# Shaping an antibody against the chaperone TorD

An aspartate sits at the very end of one helix in TorD, a molecular chaperone from Thermodesulfobacteriota, offering its negative charge just where the chain turns into a loop. The target sequence, possibly a single domain of the protein, was: MHQSSAVVAEQIVADRLSALLAGLAQSMDYPDLDWLTQEHWSWIKDLLDDLGWQAERQELPDTIDDDFLTALQVEYTRLFINAIPHVVAPPYGSVYLDSEGILYGPSAEKAKQFYRQQGFDLVGPNDIPDHLNHELRFVSLLLQDGRICEAEQFLRQCFHPWFGLFQDRVMGETKQPYYRVMVQLIKFFTKEEEEHDS

The binder was an antibody Fv, with heavy (HC) and light (LC) chains each numbered sequentially, and it began as: VH: EVQLQQSGVELVRAGSSVKMSCKASGYISTSSSINWVKQRPGQGLEWIGYNYSGDSFVAYNEKFKGKTTLTVDKSSSTAYMQLRSLTSEDSAVYFCARAEIGDDGENKDYWGQGTTLTVSS VL: DIQMTQIPSSLSASLGDRVSISCRASQDINGFLNWYQQKPDGTIKLLIYFTEKLKSGVPSRFSGSGSGTDYSLTISNLEQEDIATYFCQQSLGVPFTFGGGTKLEIK

Structure prediction before any mutation:
Amino acid sequence: MHQSSAVVAEQIVADRLSALLAGLAQSMDYPDLDWLTQEHWSWIKDLLDDLGWQAERQELPDTIDDDFLTALQVEYTRLFINAIPHVVAPPYGSVYLDSEGILYGPSAEKAKQFYRQQGFDLVGPNDIPDHLNHELRFVSLLLQDGRICEAEQFLRQCFHPWFGLFQDRVMGETKQPYYRVMVQLIKFFTKEEEEHDS
Amino acid sequence: EVQLQQSGVELVRAGSSVKMSCKASGYISTSSSINWVKQRPGQGLEWIGYNYSGDSFVAYNEKFKGKTTLTVDKSSSTAYMQLRSLTSEDSAVYFCARAEIGDDGENKDYWGQGTTLTVSS
Amino acid sequence: DIQMTQIPSSLSASLGDRVSISCRASQDINGFLNWYQQKPDGTIKLLIYFTEKLKSGVPSRFSGSGSGTDYSLTISNLEQEDIATYFCQQSLGVPFTFGGGTKLEIK
């Protein structure tokens, strides 16, 4: 006969969320003209407008120029990379969940096992499985493939236990509103629903 | 407009390896996937696996695990499939296909022309 | 693995006819079902995704329907260019398996 309208509507929402999470994961990569284009910037601004987040929108410049790109690159390095004396907000689950902030701890192994249970492997042998961008892209992949329940389970088991701690660190330390807005958007689109749909 | 250009015909000896390529000629989104499909002469289509571009994930049909390696070089917009320990059963046309769901929800699926592999004893 | 059974394996019809091709999955695939066309020269293109959604540029004489385990592709008002082999594919779970194909000929 035909698809039930509830099944079709659920997958349309999942496809949109998949695209949003892939874009937000990209927005947390090292700032580079290869991806931080005027088109991507417009996408961010339109998303904030659609949400009604005007205060957040007003904190961001209308266009990207070289000075702003450099400022984001400096801040990215300070927040997520610079190890002297400590990385300010390392984007890895194990840093927040495992003893002494060890990279590749039990949190990373849990994410890797989840990936394998769903039929996926990381391509790069040096990739750390519980890196923010890997986890977000995996949720995006699961939603795109129609594995909505698995995406929710992954978020509950592998993402939610640590993301709030990471977000708190970024919110408390960032000198660039861009990173505050990005972690707020990630939180909003990954939050656990208590009663319904958005 | 995106086009996928696959590497040319391959004639190889049994037991050896081959690496074939699939180059995209247009804009590539980090949310797209590159799929590989096998078709033996006069036969149907068999899904081999895919890379999810921009996130370093790969998935394989279990039948091809150990036989194949799928990689993507994002800087050149080229996907690669390596087949190892070749036998006559590997003689086939191999297709790459790009799948992407756009921001508007439209499916943007494109197929390469196929690479013919012949494995001789 | 999800098995896809496609019927018939070959089909002969006249210009202007309406034909249907059946595809059955070994388990519920929740509408994650695509249809592909392979022309005699070997080229492949997507016709329909998610059961009934027409790919941009595909003529409206192609339509898809179904739910659960049972799906169909319908071609109305057959034209000469429709000579091809048609494949269904489930896209719910890895491996993304294809049906066996239906070779359509115009008599």

All structures and binding effects here are computed estimates that only experiments could confirm. Each round mutated the best design so far, initially this starting Fv, which had no reliable modelled position on TorD.

## The CDR-H2 loop

Round 1 made HC Phe57Val, which was predicted to impair binding. An aromatic ring gave way to a small branched side chain, but neither version docked convincingly, so no contact could explain the decline. Phe57 stayed.

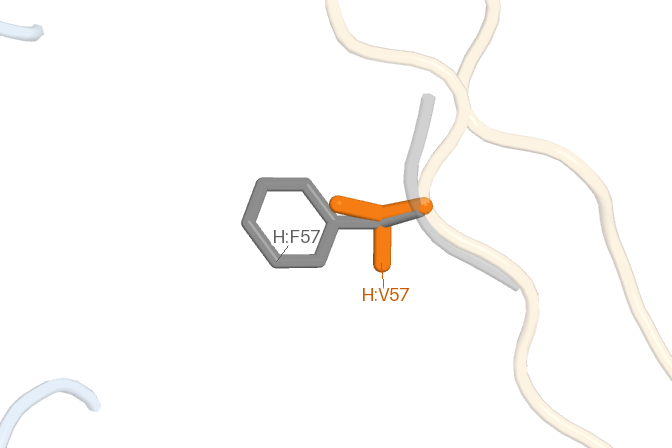
HC Phe57Val, with the old binder laid onto the new pose and the old side chain gray and the new orange; target residues, blue in these close-ups, are too distant to be drawn here. These views use one predicted model apiece and draw its polar contacts as dashes; the discussion ignores those that don't recur across predictions.

In round 2, HC Ser53Gly was predicted to improve binding greatly. The Fv now had a credible pose, although Gly53 itself only grazed TorD's Arg137. Removing the side chain may have relieved crowding or let CDR-H2 adopt a backbone shape that suited the target. This became the best design so far.

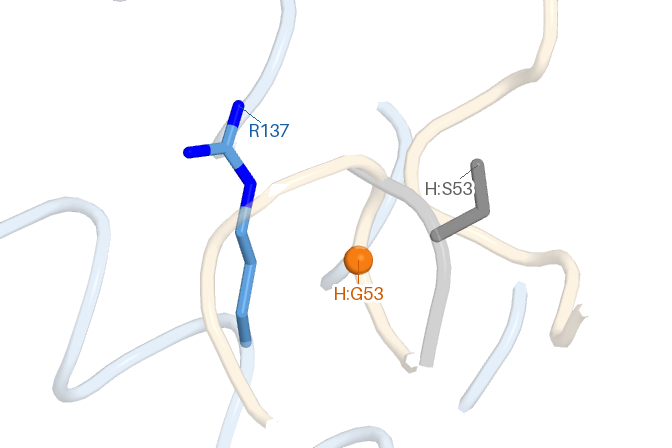
HC Ser53Gly beside target Arg137.

## CDR-L1, CDR-L2 and the CDR-H2 backbone

LC Phe32Leu, in round 3, was predicted to impair binding severely. In CDR-L1, the phenylalanine had lain against TorD's Gln11, Asp145 and Gly146, whereas leucine retained only Gln11. HC Asp103 also lost its contact with target Leu20. Leucine was probably too short to span the two parts of the site, and it was dropped.

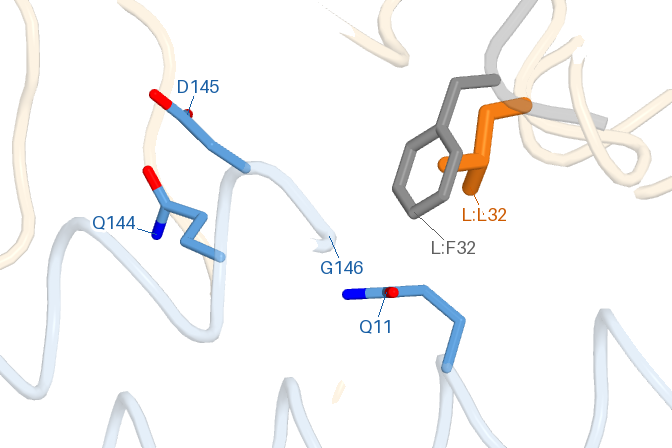
LC Phe32Leu with target Gln11, Gln144, Asp145 and Gly146.

Round 4 combined HC Asp55Lys + HC Val58Asn, and the pair was predicted to impair binding sharply. Asp55 had merely brushed TorD's Val123, while Val58 had made a backbone-to-backbone hydrogen bond with target Asp121 and packed against it and Val123. The variant had no dependable pose and was discarded. Either the charge reversal or the loss of a nonpolar side chain could have been responsible.

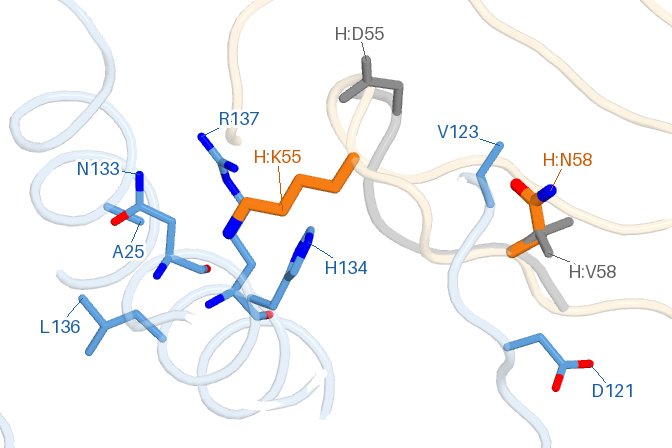
HC Asp55Lys + HC Val58Asn laid onto the earlier design's pose, near target Asp121, Val123, His134 and Arg137.

A large impairment was also predicted for round 5, HC Val58Thr + LC Phe32Leu, which was not kept. Threonine resembles valine in shape but puts a hydroxyl where a methyl had been. The model no longer placed the Fv with confidence, but the leucine had already been harmful alone, leaving threonine's share uncertain.

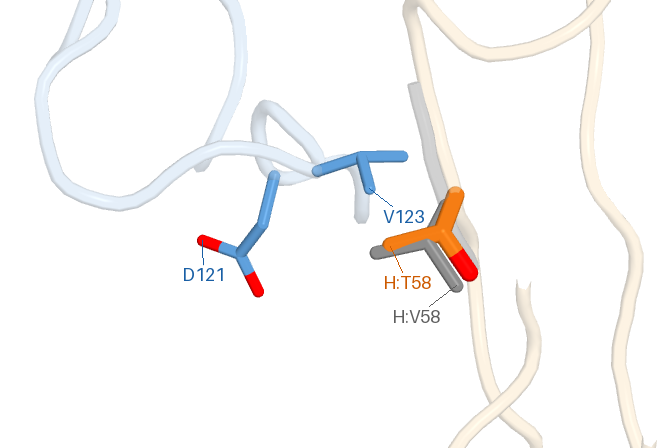
HC Val58Thr with target Asp121 and Val123.

Round 6 tried LC Phe32Thr, which was predicted to impair binding, though less drastically than leucine. The short side chain gave up the ring's packing and only skimmed TorD's Asp145. HC Phe57 lost target Leu141, while HC Ile101 gained target Gln144 and CDR-L2 added contacts with target Val7 and Val8. Those gains may have softened the loss, but Phe32 was retained.

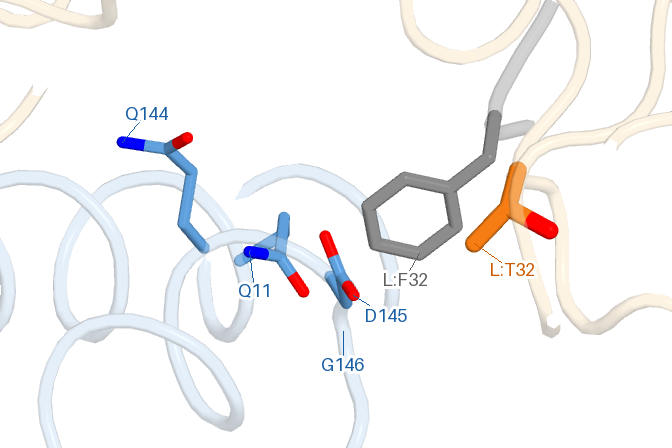
LC Phe32Thr with target Gln11, Gln144, Asp145 and Gly146.

In round 7, LC Phe50Glu was predicted to impair binding heavily and was set aside. This CDR-L2 ring had rested on TorD's Val8 and Gln11. Glutamate surrendered that packing and brought a negative charge close to target Asp15, probably causing repulsion. A salt bridge between HC Lys74 and target Asp29 also disappeared.

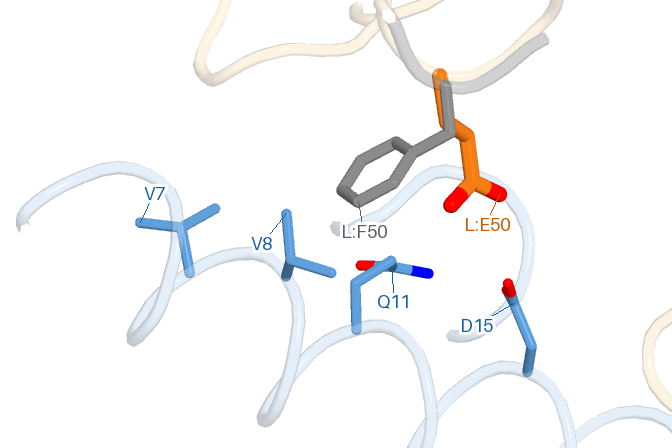
LC Phe50Glu with target Val7, Val8, Gln11 and Asp15.

For LC Phe32Gln, in round 8, the prediction was greatly impaired binding. Glutamine formed a hydrogen bond to the backbone of TorD's Asp145, but the ring's packing was gone, as was the HC Lys74 salt bridge. A polar contact apparently could not replace a nonpolar surface here, so the best design so far was unchanged.

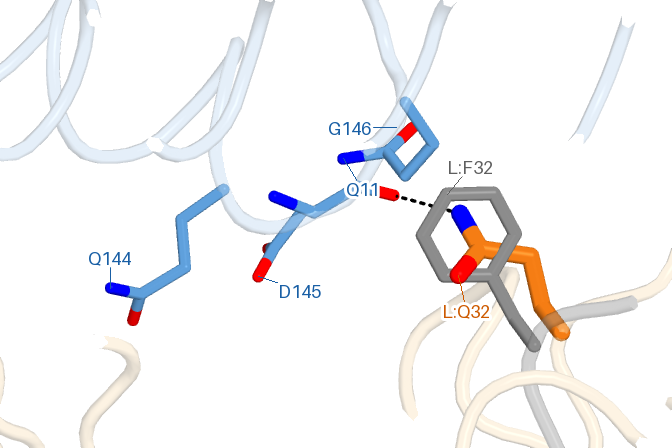
LC Phe32Gln with target Gln11, Gln144, Asp145 and Gly146.

## The CDR-H2 pocket and the wider contact surface

Round 9 introduced HC Phe57Trp, predicted to impair binding severely. Phenylalanine had nestled among TorD's Tyr115, Leu122, His134, Arg137, Phe138 and Leu141, a largely hydrophobic pocket. With tryptophan, no trustworthy pose remained, suggesting that the larger ring system did not fit. The mutation was abandoned.

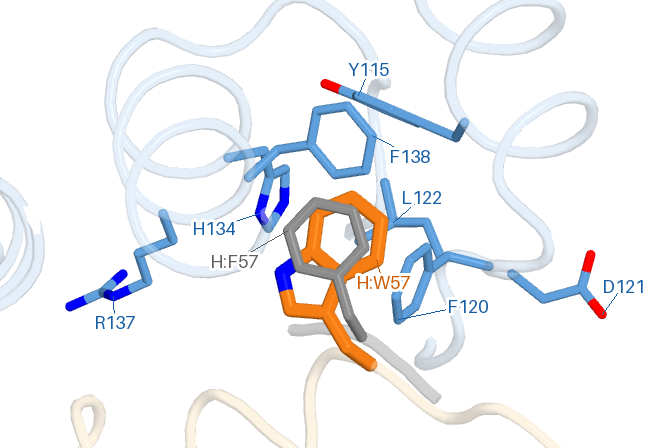
HC Phe57Trp with target residues including Tyr115, Leu122, His134, Arg137 and Phe138.

LC Asn30Leu, in round 10, was predicted to leave binding essentially unchanged. Both side chains made only glancing contact with TorD's Val7, so this CDR-L1 position probably lay too far out for added hydrophobicity to matter. Asn30 was kept.

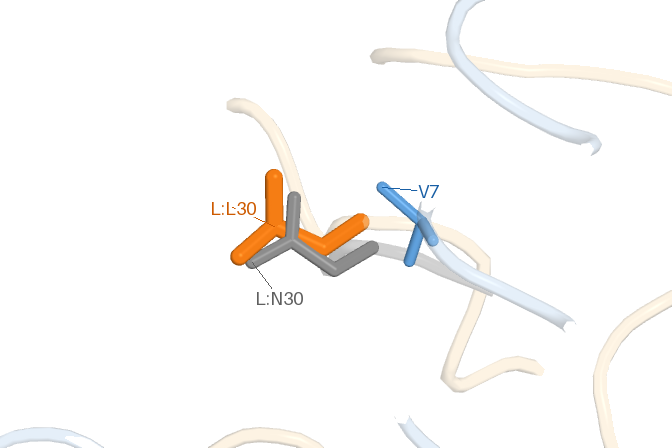
LC Asn30Leu beside target Val7.

Round 11 paired HC Val58Asp + LC Phe50Leu, together predicted to impair binding greatly. Asp58 preserved the backbone hydrogen bond and the packing on TorD's Val123, but placed its charge near the likewise negative target Asp121. Leu50 held on to target Gln11 and lost Val8. Repulsion and reduced packing were both plausible causes, and neither mutation went forward.

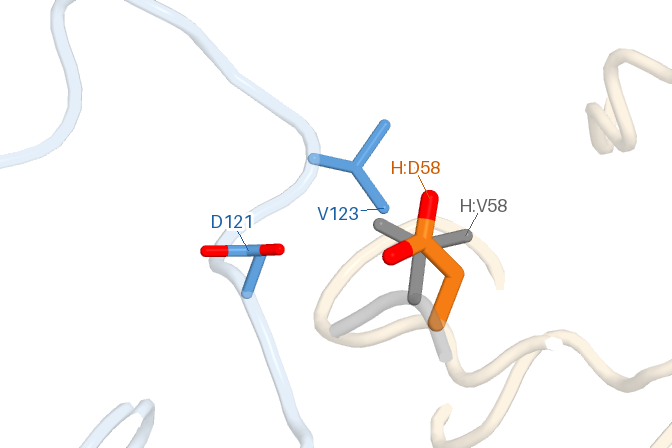
HC Val58Asp with target Asp121 and Val123.

In round 12, HC Ser56Tyr was predicted to impair binding strongly. Tyrosine kept the backbone hydrogen bond with TorD's Val123 and traded serine's hydrogen bond to target His134 for packing on His134 and Arg137, plus a hydrogen bond to Arg137. In CDR-H1, however, HC Tyr27 lost target Asp34 and Trp35, and HC Thr30 lost target Gln26. The bulky ring may have shifted the heavy chain, gaining locally at a greater cost elsewhere. Ser56 remained.

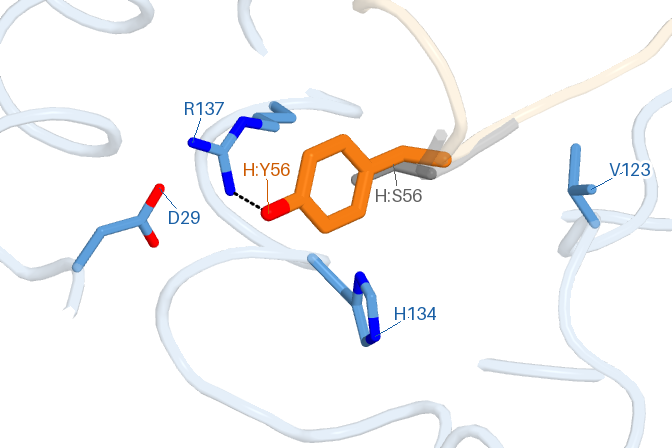
HC Ser56Tyr with target Asp29, Val123, His134 and Arg137.

## The CDR3 loops and CDR-L1

Round 13 made LC Phe96Tyr, which was predicted to improve binding greatly. In CDR-L3, phenylalanine had scarcely reached TorD's Asp145, whereas tyrosine hydrogen-bonded to it, and HC Tyr50 lost its own bond to that residue. HC Phe57 and LC Val94 also gained packing on target Phe120. The added hydroxyl probably gave the aspartate a better-placed donor without sacrificing the ring. This variant became the best design so far.

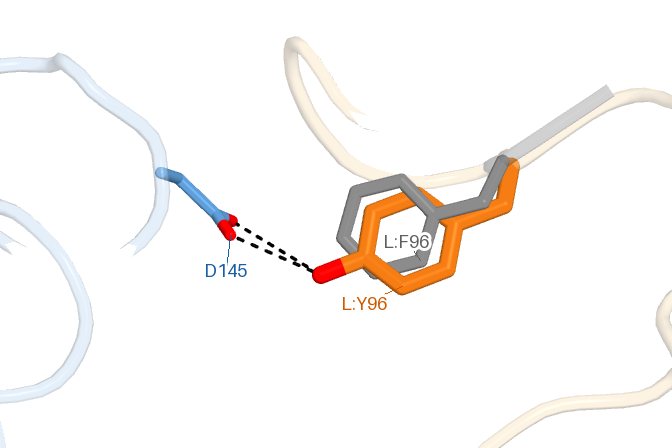
LC Phe96Tyr beside target Asp145.

In round 14, HC Asn107Arg + LC Phe32Met was predicted to improve binding and was adopted. In CDR-H3, Asn107 had made no lasting contact with TorD, but arginine formed a salt bridge with target Asp15 and a hydrogen bond to the backbone of target Gln144. Long, flexible and nonpolar, methionine preserved the packing on target Gln11, Asp145 and Gly146. HC Tyr52 and Ile101 also gained contacts with target Gln144, although HC Tyr27 lost packing. Neither mutation was tested alone, so the credit belonged to the pair.

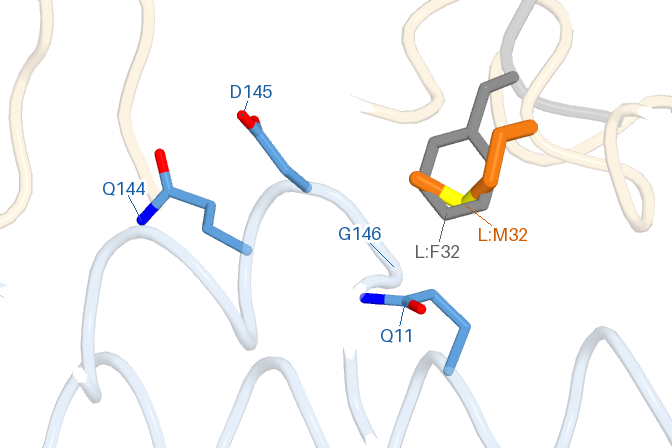
LC Phe32Met with target Gln11, Gln144, Asp145 and Gly146.

## The whole interface

The best design overall carried HC Ser53Gly + HC Asn107Arg + LC Phe32Met + LC Phe96Tyr. It had a confidently modelled interface and was predicted to bind far better than the starting Fv. Its sequence was: VH: EVQLQQSGVELVRAGSSVKMSCKASGYISTSSSINWVKQRPGQGLEWIGYNYGGDSFVAYNEKFKGKTTLTVDKSSSTAYMQLRSLTSEDSAVYFCARAEIGDDGERKDYWGQGTTLTVSS VL: DIQMTQIPSSLSASLGDRVSISCRASQDINGMLNWYQQKPDGTIKLLIYFTEKLKSGVPSRFSGSGSGTDYSLTISNLEQEDIATYFCQQSLGVPYTFGGGTKLEIK

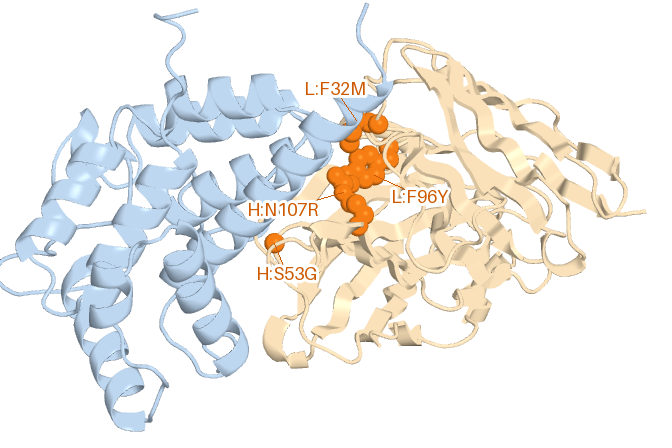
The final complex, with TorD pale blue, the Fv pale orange and side chains that differ from the start as orange spheres.

The predictions favored a CDR-H2 with glycine at HC 53, a small serine at HC 56 and phenylalanine filling TorD's hydrophobic pocket from HC 57. The backbones of HC 56 and 58 paired with target Val123 and Asp121, and valine remained the preferred choice at HC 58, although its replacements were only tested in combinations.

On the light chain, they favored a hydrogen-bonding tyrosine at LC 96 for target Asp145, phenylalanine at LC 50 against the helix bearing target Val8 and Gln11, and a nonpolar side chain at LC 32 long enough to reach from target Gln11 to Gly146. Arginine at HC 107, alongside LC Met32, complemented target Asp15.

The predictions argued against extra bulk at HC 56 or 57, short or polar residues at LC 32, and negative charge near target Asp15 or, less certainly, Asp121.